# Side-chain changes in a minibinder against HapK

A strand tyrosine, offering both an aromatic ring and a backbone available for hydrogen bonding, marked the site studied on HapK, a bacterial REDY-like protein. All structures and binding effects described here were computed, not measured, and may be mistaken.

Target sequence: MAKYLVLAMTNPLPGRDSEFNEWYDRVAIPAYASLPHVRPLGRYRSVPHDGYEFEMKDIGFEYLSVYEIETDDLEAAFSEIRVALAKATEEGRYHFSQTIDKGRFFEPVFVQI

Starting binder sequence: MIKVYLFLLIQNKETGEIPHILLGRVEAEDEEELQRIIDRELERMEEIAEELGLDPEDITIKALVAPDDEDSSGYYVGVFEPR

This is the structural model for those sequences.
């Protein structure tokens, strides 16, 4: 059984922040939390900061969602997450998943050692 | 030239909560320069933890590195080092 940290970096489609965040908070996060091996750790919004101007550059993502997965089969866990997310989106009668700019999505996964 | 995304986290050891996270892109000439940048940013995260009033025994400070190679819609398996 290994533990993974997933950092999902996303952008809403232009002008769709409110709908994007409503779907994320009302549909996506509860769907993740419904799975016993998945634990949402928080959502974050990018803000300007001083102090890193010469070593780190802006990455072009507005929102970050962090969640933890504990599993011995990561591919199966992501399959379950996709199914749960699709079901929750349909049941919520919101199709706000179309508010996400899918061309600007990056979700690195890190194993905890 | 090494190009990475760098994620710097302060994480509660027991709850997993992340009270502070910093994320950016880093360009370094080689692995030695990258490590120097990471070490300096980790030192700053320690200062931030102190400013937030967090007990060092309750937290882990981590640097997570992912390749900045644009083709990363899949899984990355990275190594992160606890502080």
């Amino acid at each position: 059984m290994a533990k993974y940290l997933v950092l999902a970096m996303t952008n809403p489609l232009p002008g769709r922040d409110s709908e994007f965040n409503e779907w994320y908070d009302r549909v996506a996060i509860p769907a993740y939390a419904s799975l016993p091996h998945v634990r949402p750790l928080g959502r974050y919004r990018s803000v300007p900061h001083d102090g890193y101007e010469f070593e780190m550059k802006d990455i072009g993502f507005e929102y970050l969602s962090v969640y933890e997965i504990e599993t011995d089969d990561l591919e199966a866990a992501f399959s379950e997450i996709r199914v749960a997310l699709a079901k929750a989106t349909e049941e919520g009668r919101y199709h706000f998943s179309q508010t996400i700019d899918k061309g600007r999505f990056f979700e690195p996964v890190f194993v905890q050692i | 030239m090494i190009k990475v995304y760098l994620f710097l986290l302060i994480q509660n050891k027991e709850t997993g909560e992340i009270p502070h996270i910093l994320l950016g892109r880093v360009e370094a000439e080689d692995e030695e320069e990258l490590q120097r940048i990471i070490d300096r940013e980790l030192e700053r995260m320690e200062e931030i933890a102190e400013e937030l009033g967090l007990d060092p025994e309750d937290i882990t400070i981590k640097a997570l590195v992912a390749p900045d190679d644009e083709d990363s819609s899949g899984y990355y398996v990275g190594v992160f080092e606890p502080r």

That tyrosine, Y44, met I18 and I21 of the 83-residue starting binder. The site also included a hydrophobic patch (target L7, M9, F106, P108 and F110) and a loop carrying target H49, Y52, M56, K57 and I59. Each design was made from, and compared with, the best one so far, termed the baseline.

## Design 1

Mutating R to I at position 83, the binder's C-terminus, strengthened the modelled interaction. The arginine had made no steady contact, whereas the isoleucine lay against target R43, Y44, R45 and Y63 and formed a backbone hydrogen bond with R43. An uncharged side chain probably suited this arginine-flanked surface better. Binder strand 4, absent from the starting interface, also ran along the target in this model, which became the baseline.

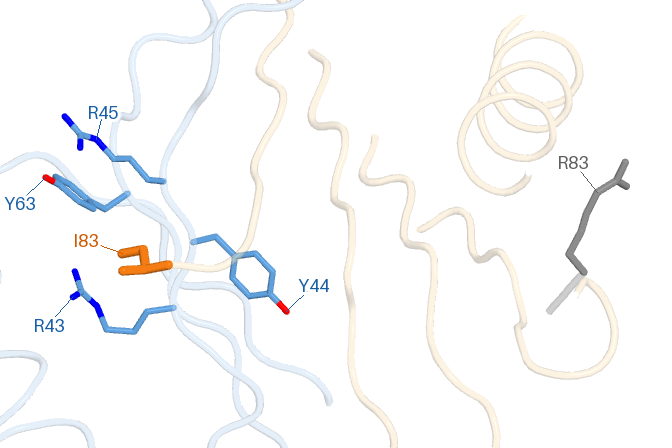
R to I at position 83, with the old binder laid onto the new pose, the old side chain gray, the new one orange, and target R43, Y44, R45 and Y63 blue. These views use one predicted model apiece and draw its polar contacts as dashes; the description keeps to bonds found in a majority of the models.

## Design 2

With F to R at position 7, I to V at position 18 and I to V at position 83, the modelled interaction became far weaker. The binder could no longer be placed reliably. Its F7, in strand 1, had rested on the hydrophobic patch, where burying a charge would probably be costly, although the loop mutations may also have contributed.

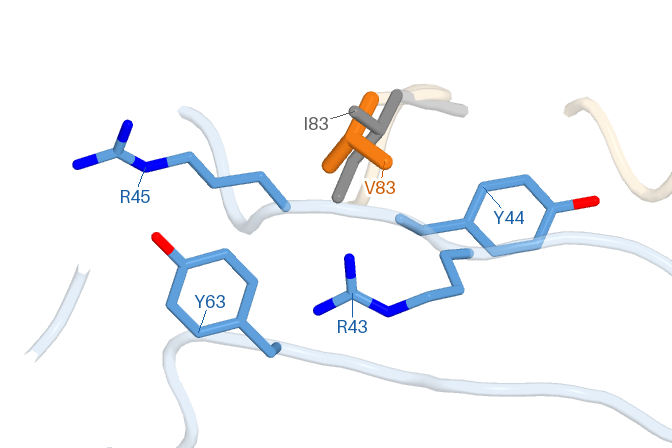
I to V at position 83, with target R43, Y44, R45 and Y63.

## Design 3

Combining F to Y at position 7, L to I at position 64 and F to Q at position 80 greatly weakened the modelled interaction. No dependable pose emerged. Binder F7 and L64 had shared target F110, while F80 in strand 4 had nestled among target Y44, R45, S46, I59, F61, Y63 and L64. Losing that ring was a plausible but unisolated cause.

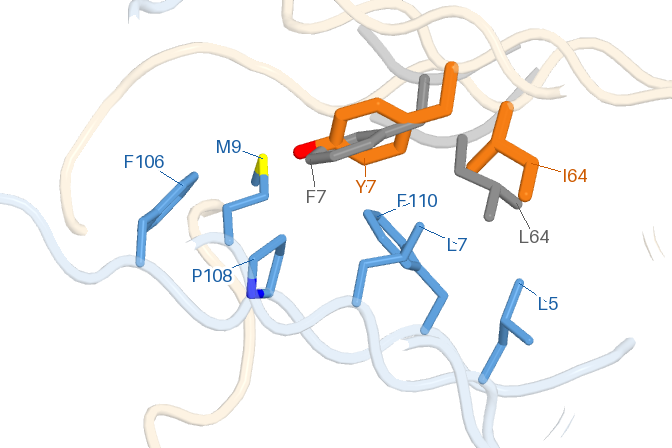
F to Y at position 7 and L to I at position 64, with target L5, L7, M9, F106, P108 and F110.

## Design 4

The mutations R to Y at position 25, R to T at position 44 and F to W at position 80 weakened the modelled interaction. Binder Y25 gained a backbone bond to target K57, and T44 reached target F54. However, W80 kept none of the phenylalanine's contacts, suggesting that the larger ring did not fit, and binder K62 lost its bond to target Q112.

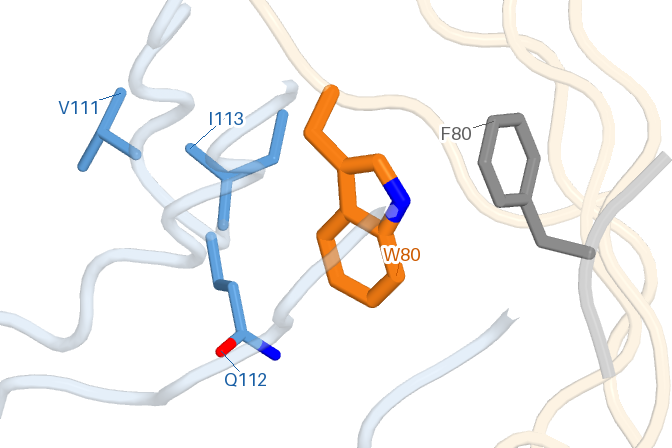
F to W at position 80, with the old binder laid onto the new pose and target V111, Q112 and I113 drawn.

## Design 5

Changing V to D at position 77, in strand 4, gave a weaker modelled interaction. The valine had touched target H49, Y52 and M56 and paired its backbone with K57 and I59; the aspartate retained only M56. A carboxylate probably sat poorly in this partly nonpolar loop, and a new bond from binder R44 to target G51 did not compensate.

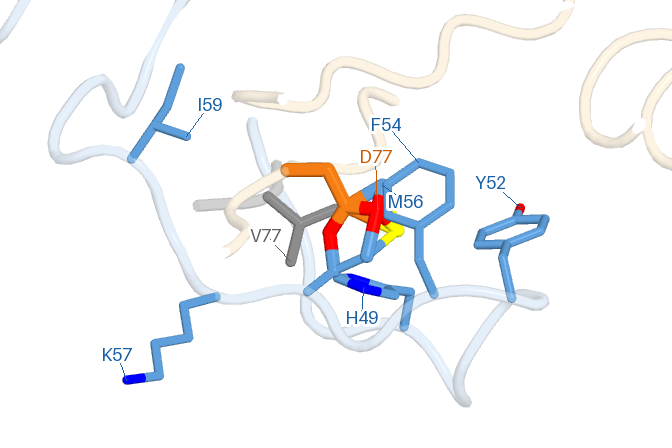
V to D at position 77, with target H49, Y52, F54, M56, K57 and I59.

## Design 6

Together, Y to W at position 5, R to P at position 25 and S to D at position 73 left the modelled interaction much weaker. Binder W5 still met target F106, but P25 lost target I59, and D73 lost the loop's backbone hydrogen bond to target K57. Proline, lacking an amide hydrogen, may have disturbed this part of strand 2, though it was not tested alone here.

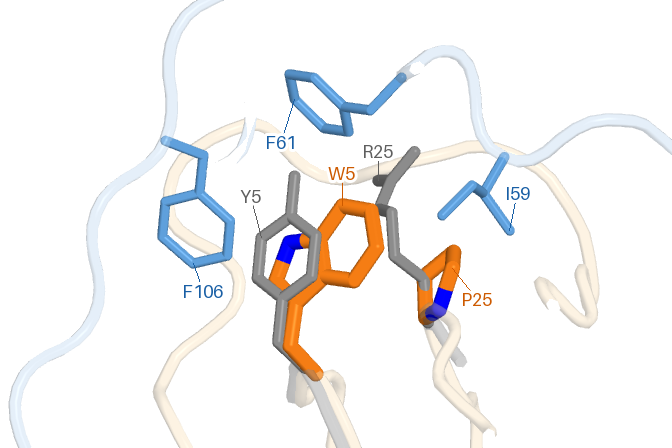
Y to W at position 5 and R to P at position 25, with target I59, F61 and F106.

## Design 7

After I to Q at position 21, L to Q at position 64 and Y to F at position 76, the modelled interaction was far weaker. The binder's placement became uncertain. Its I21 had covered target Y44 and L64, its L64 had met target F110, and its Y76 had lain along target K57 to I59. Polar glutamines probably matched the nonpolar surfaces poorly, but the lost hydroxyl may also have mattered.

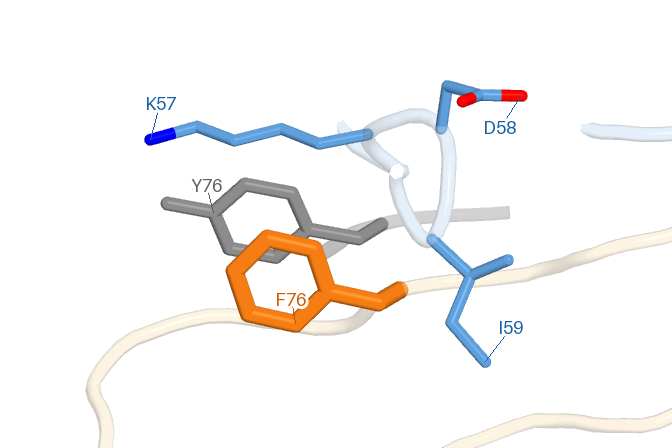
Y to F at position 76, with target K57, D58 and I59.

## Design 8

Introducing L to A at position 6, L to E at position 23 and I to R at position 83 sharply weakened the modelled interaction. Position 6 had no steady contact either way, while E23 kept target I59 but lost M9. The restored arginine formed a salt bridge with target D25 yet approached the like charge of R43, consistent with the preference seen in design 1.

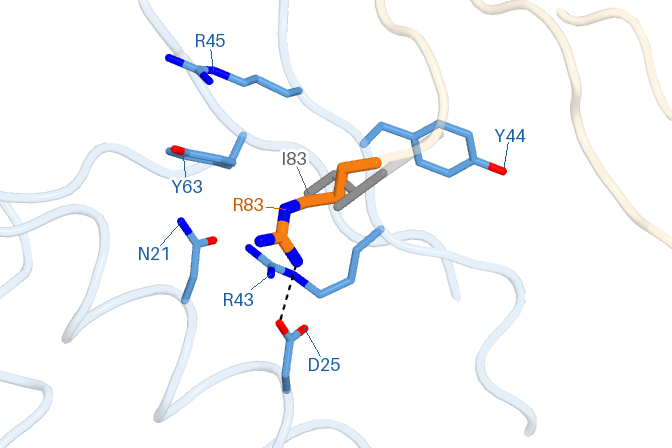
I to R at position 83, with target N21, D25, R43, Y44, R45 and Y63.

## Design 9

The mutation A to M at position 66, in strand 3, made the modelled interaction weaker. The alanine had touched target F110, and the methionine additionally reached F106 and P108. These added contacts did not explain the result, though crowding was a possibility.

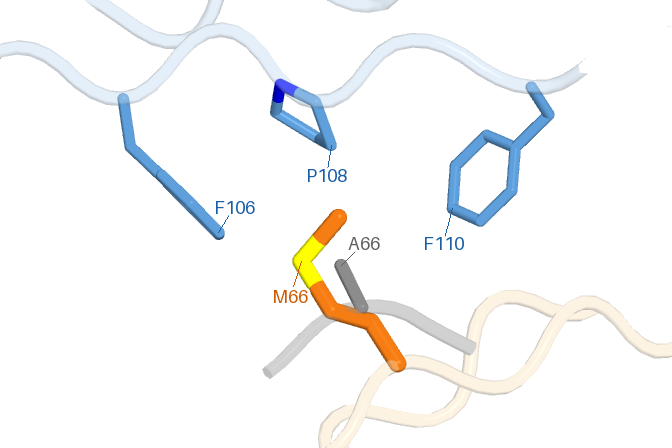
A to M at position 66, with target F106, P108 and F110.

## Design 10

With I to P at position 21, in strand 2, the modelled interaction stayed about the same. Proline preserved the contacts with target Y44 and L64, suggesting that its compact nonpolar ring sufficed here. The mutation was not kept.

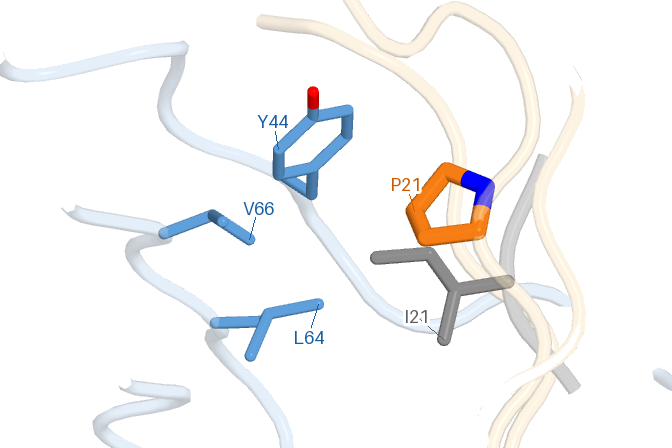
I to P at position 21, with target Y44, L64 and V66.

## Design 11

Mutating I to L at position 18, in a loop, left the modelled interaction essentially unchanged. The backbone hydrogen bond to target Y44 persisted, and leucine added contact with L41, Y44 and V66 without evident benefit. The baseline retained isoleucine.

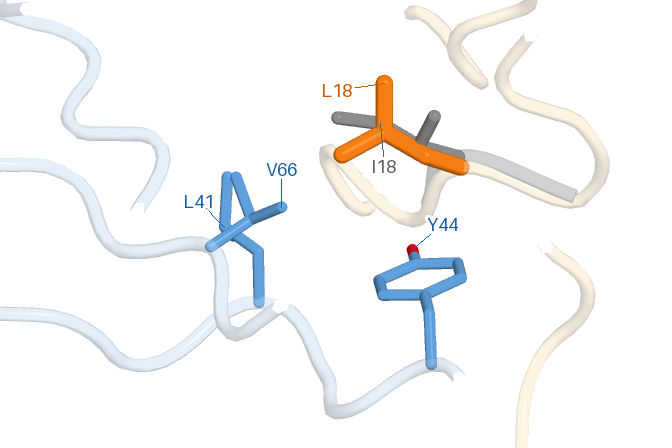
I to L at position 18, with target L41, Y44 and V66.

## Design 12

The combination of R to I at position 44, K to L at position 62 and L to I at position 64 produced a far weaker modelled interaction. Binder I44, in the helix, lost target Y52. In strand 3, L62 could not reproduce the lysine's hydrogen bond to target Q112, and I64 left target F110 and only grazed L5. Any of these losses could have contributed.

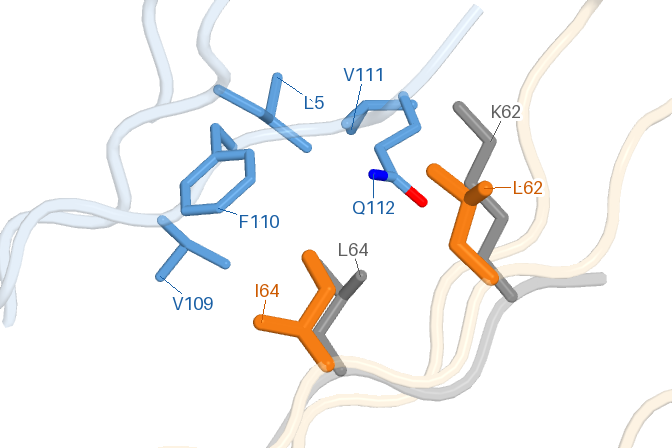
L to I at position 64 and K to L at position 62, with target L5, V109, F110, V111 and Q112.

## Design 13

Following L to V at position 64, Y to N at position 76 and E to D at position 81, the modelled interaction weakened greatly. Binder V64 still met target F110, and D81 held its contacts with target R45 and V47. The small N76, however, only brushed target D58 and I59, pointing tentatively to the missing ring. The bond from binder K62 to target Q112 also disappeared.

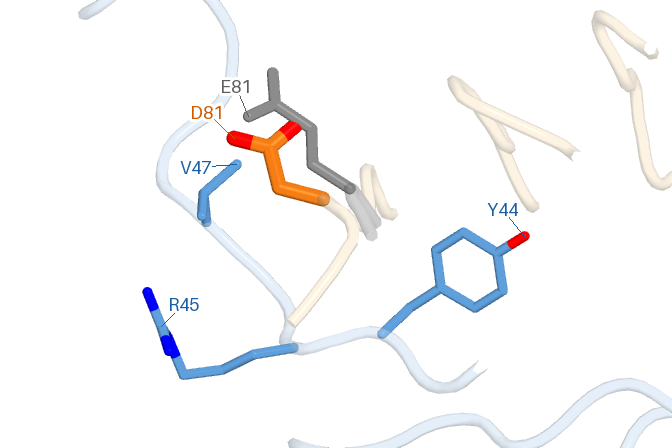
E to D at position 81, with target Y44, R45 and V47.

## Design 14

Changing L to M at position 23, in strand 2, made no appreciable difference to the modelled interaction. Methionine kept target M9 and I59 and added F61, while binder L22 lost target Y52. Either hydrophobic side chain apparently served, and the baseline stood.

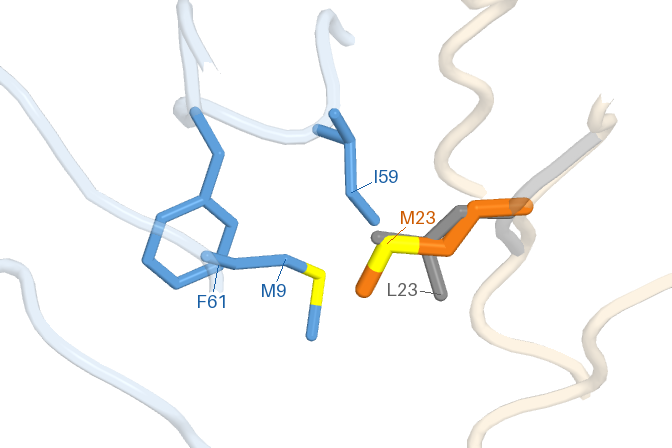
L to M at position 23, with target M9, I59 and F61.

## Design 15

With R to S at position 25, the modelled interaction grew weaker. The arginine had leaned on target I59, probably through its aliphatic stem, which serine lacks. Hydrogen bonds from binder T15 to target R39 and from binder K62 to target Q112 were also lost. Design 1 remained the baseline.

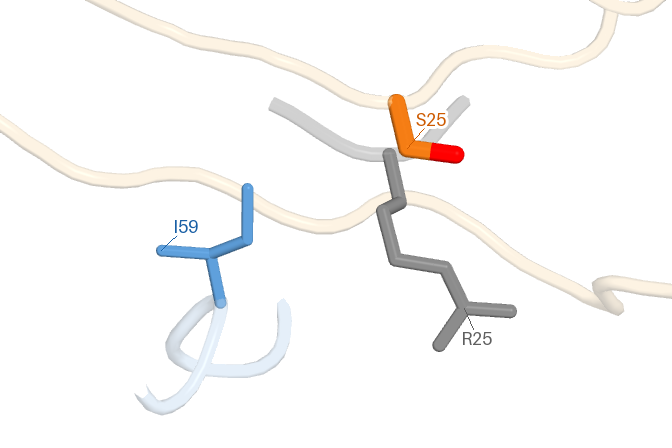
R to S at position 25, with target I59.

## Design 16

Combining L to V at position 23, Y to F at position 75 and V to S at position 77 made the modelled interaction far stronger. Binder V23 retained target M9 and I59. Loop residue F75 kept its backbone bond with target K57 and added nonpolar contact with M56, while binder F7 reached target F106.

Binder S77 exchanged the valine's nonpolar contacts for a hydrogen bond to target H49. Unlike aspartate, it preserved backbone pairing with K57 and I59, suggesting that this position accepted polarity more readily than negative charge. No single mutation could be credited, and all three were kept.

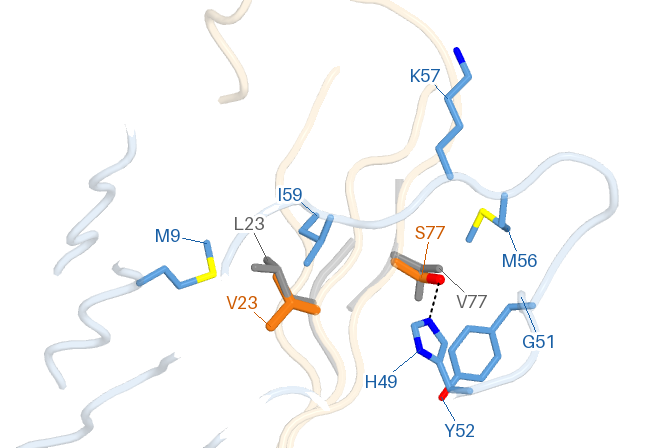
V to S at position 77 and L to V at position 23, with target M9, H49, G51, Y52, M56, K57 and I59.

## The resulting binder

Design 16 was the best overall, carrying V23, F75, S77 and I83, with a predicted interaction far stronger than that of the starting binder.

Final sequence: MIKVYLFLLIQNKETGEIPHILVGRVEAEDEEELQRIIDRELERMEEIAEELGLDPEDITIKALVAPDDEDSSGFYSGVFEPI

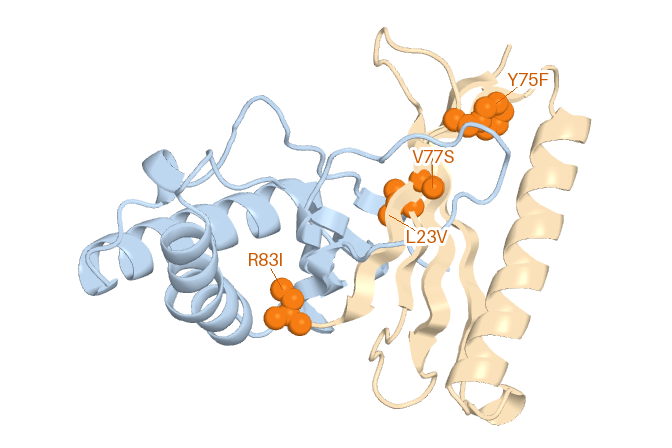
The whole final complex, with the target pale blue, the binder pale orange and side chains differing from the start as orange spheres.

## What the predictions favored

The predictions favored a binder whose C-terminal segment paired its backbone with target R43, R45, V47, K57 and I59. Along that segment, the preferred models carried phenylalanine at position 80, tyrosine at 76 and isoleucine rather than arginine at 83. A small neutral residue suited position 77, with serine doing best in company with F75 and V23.

Elsewhere, the favored binder covered the hydrophobic patch with Y5, F7, L64 and a small A66, and kept nonpolar side chains at positions 21 and 23. It also retained R25 against target I59 and K62 bonded to target Q112.

Single mutations argued against aspartate at 77, methionine at 66 and serine at 25. Combined mutations cautioned, less conclusively, against replacing binder F80, removing the ring at 76, or putting charged or polar groups on the hydrophobic surfaces. Extra contact alone did not reliably strengthen predicted binding.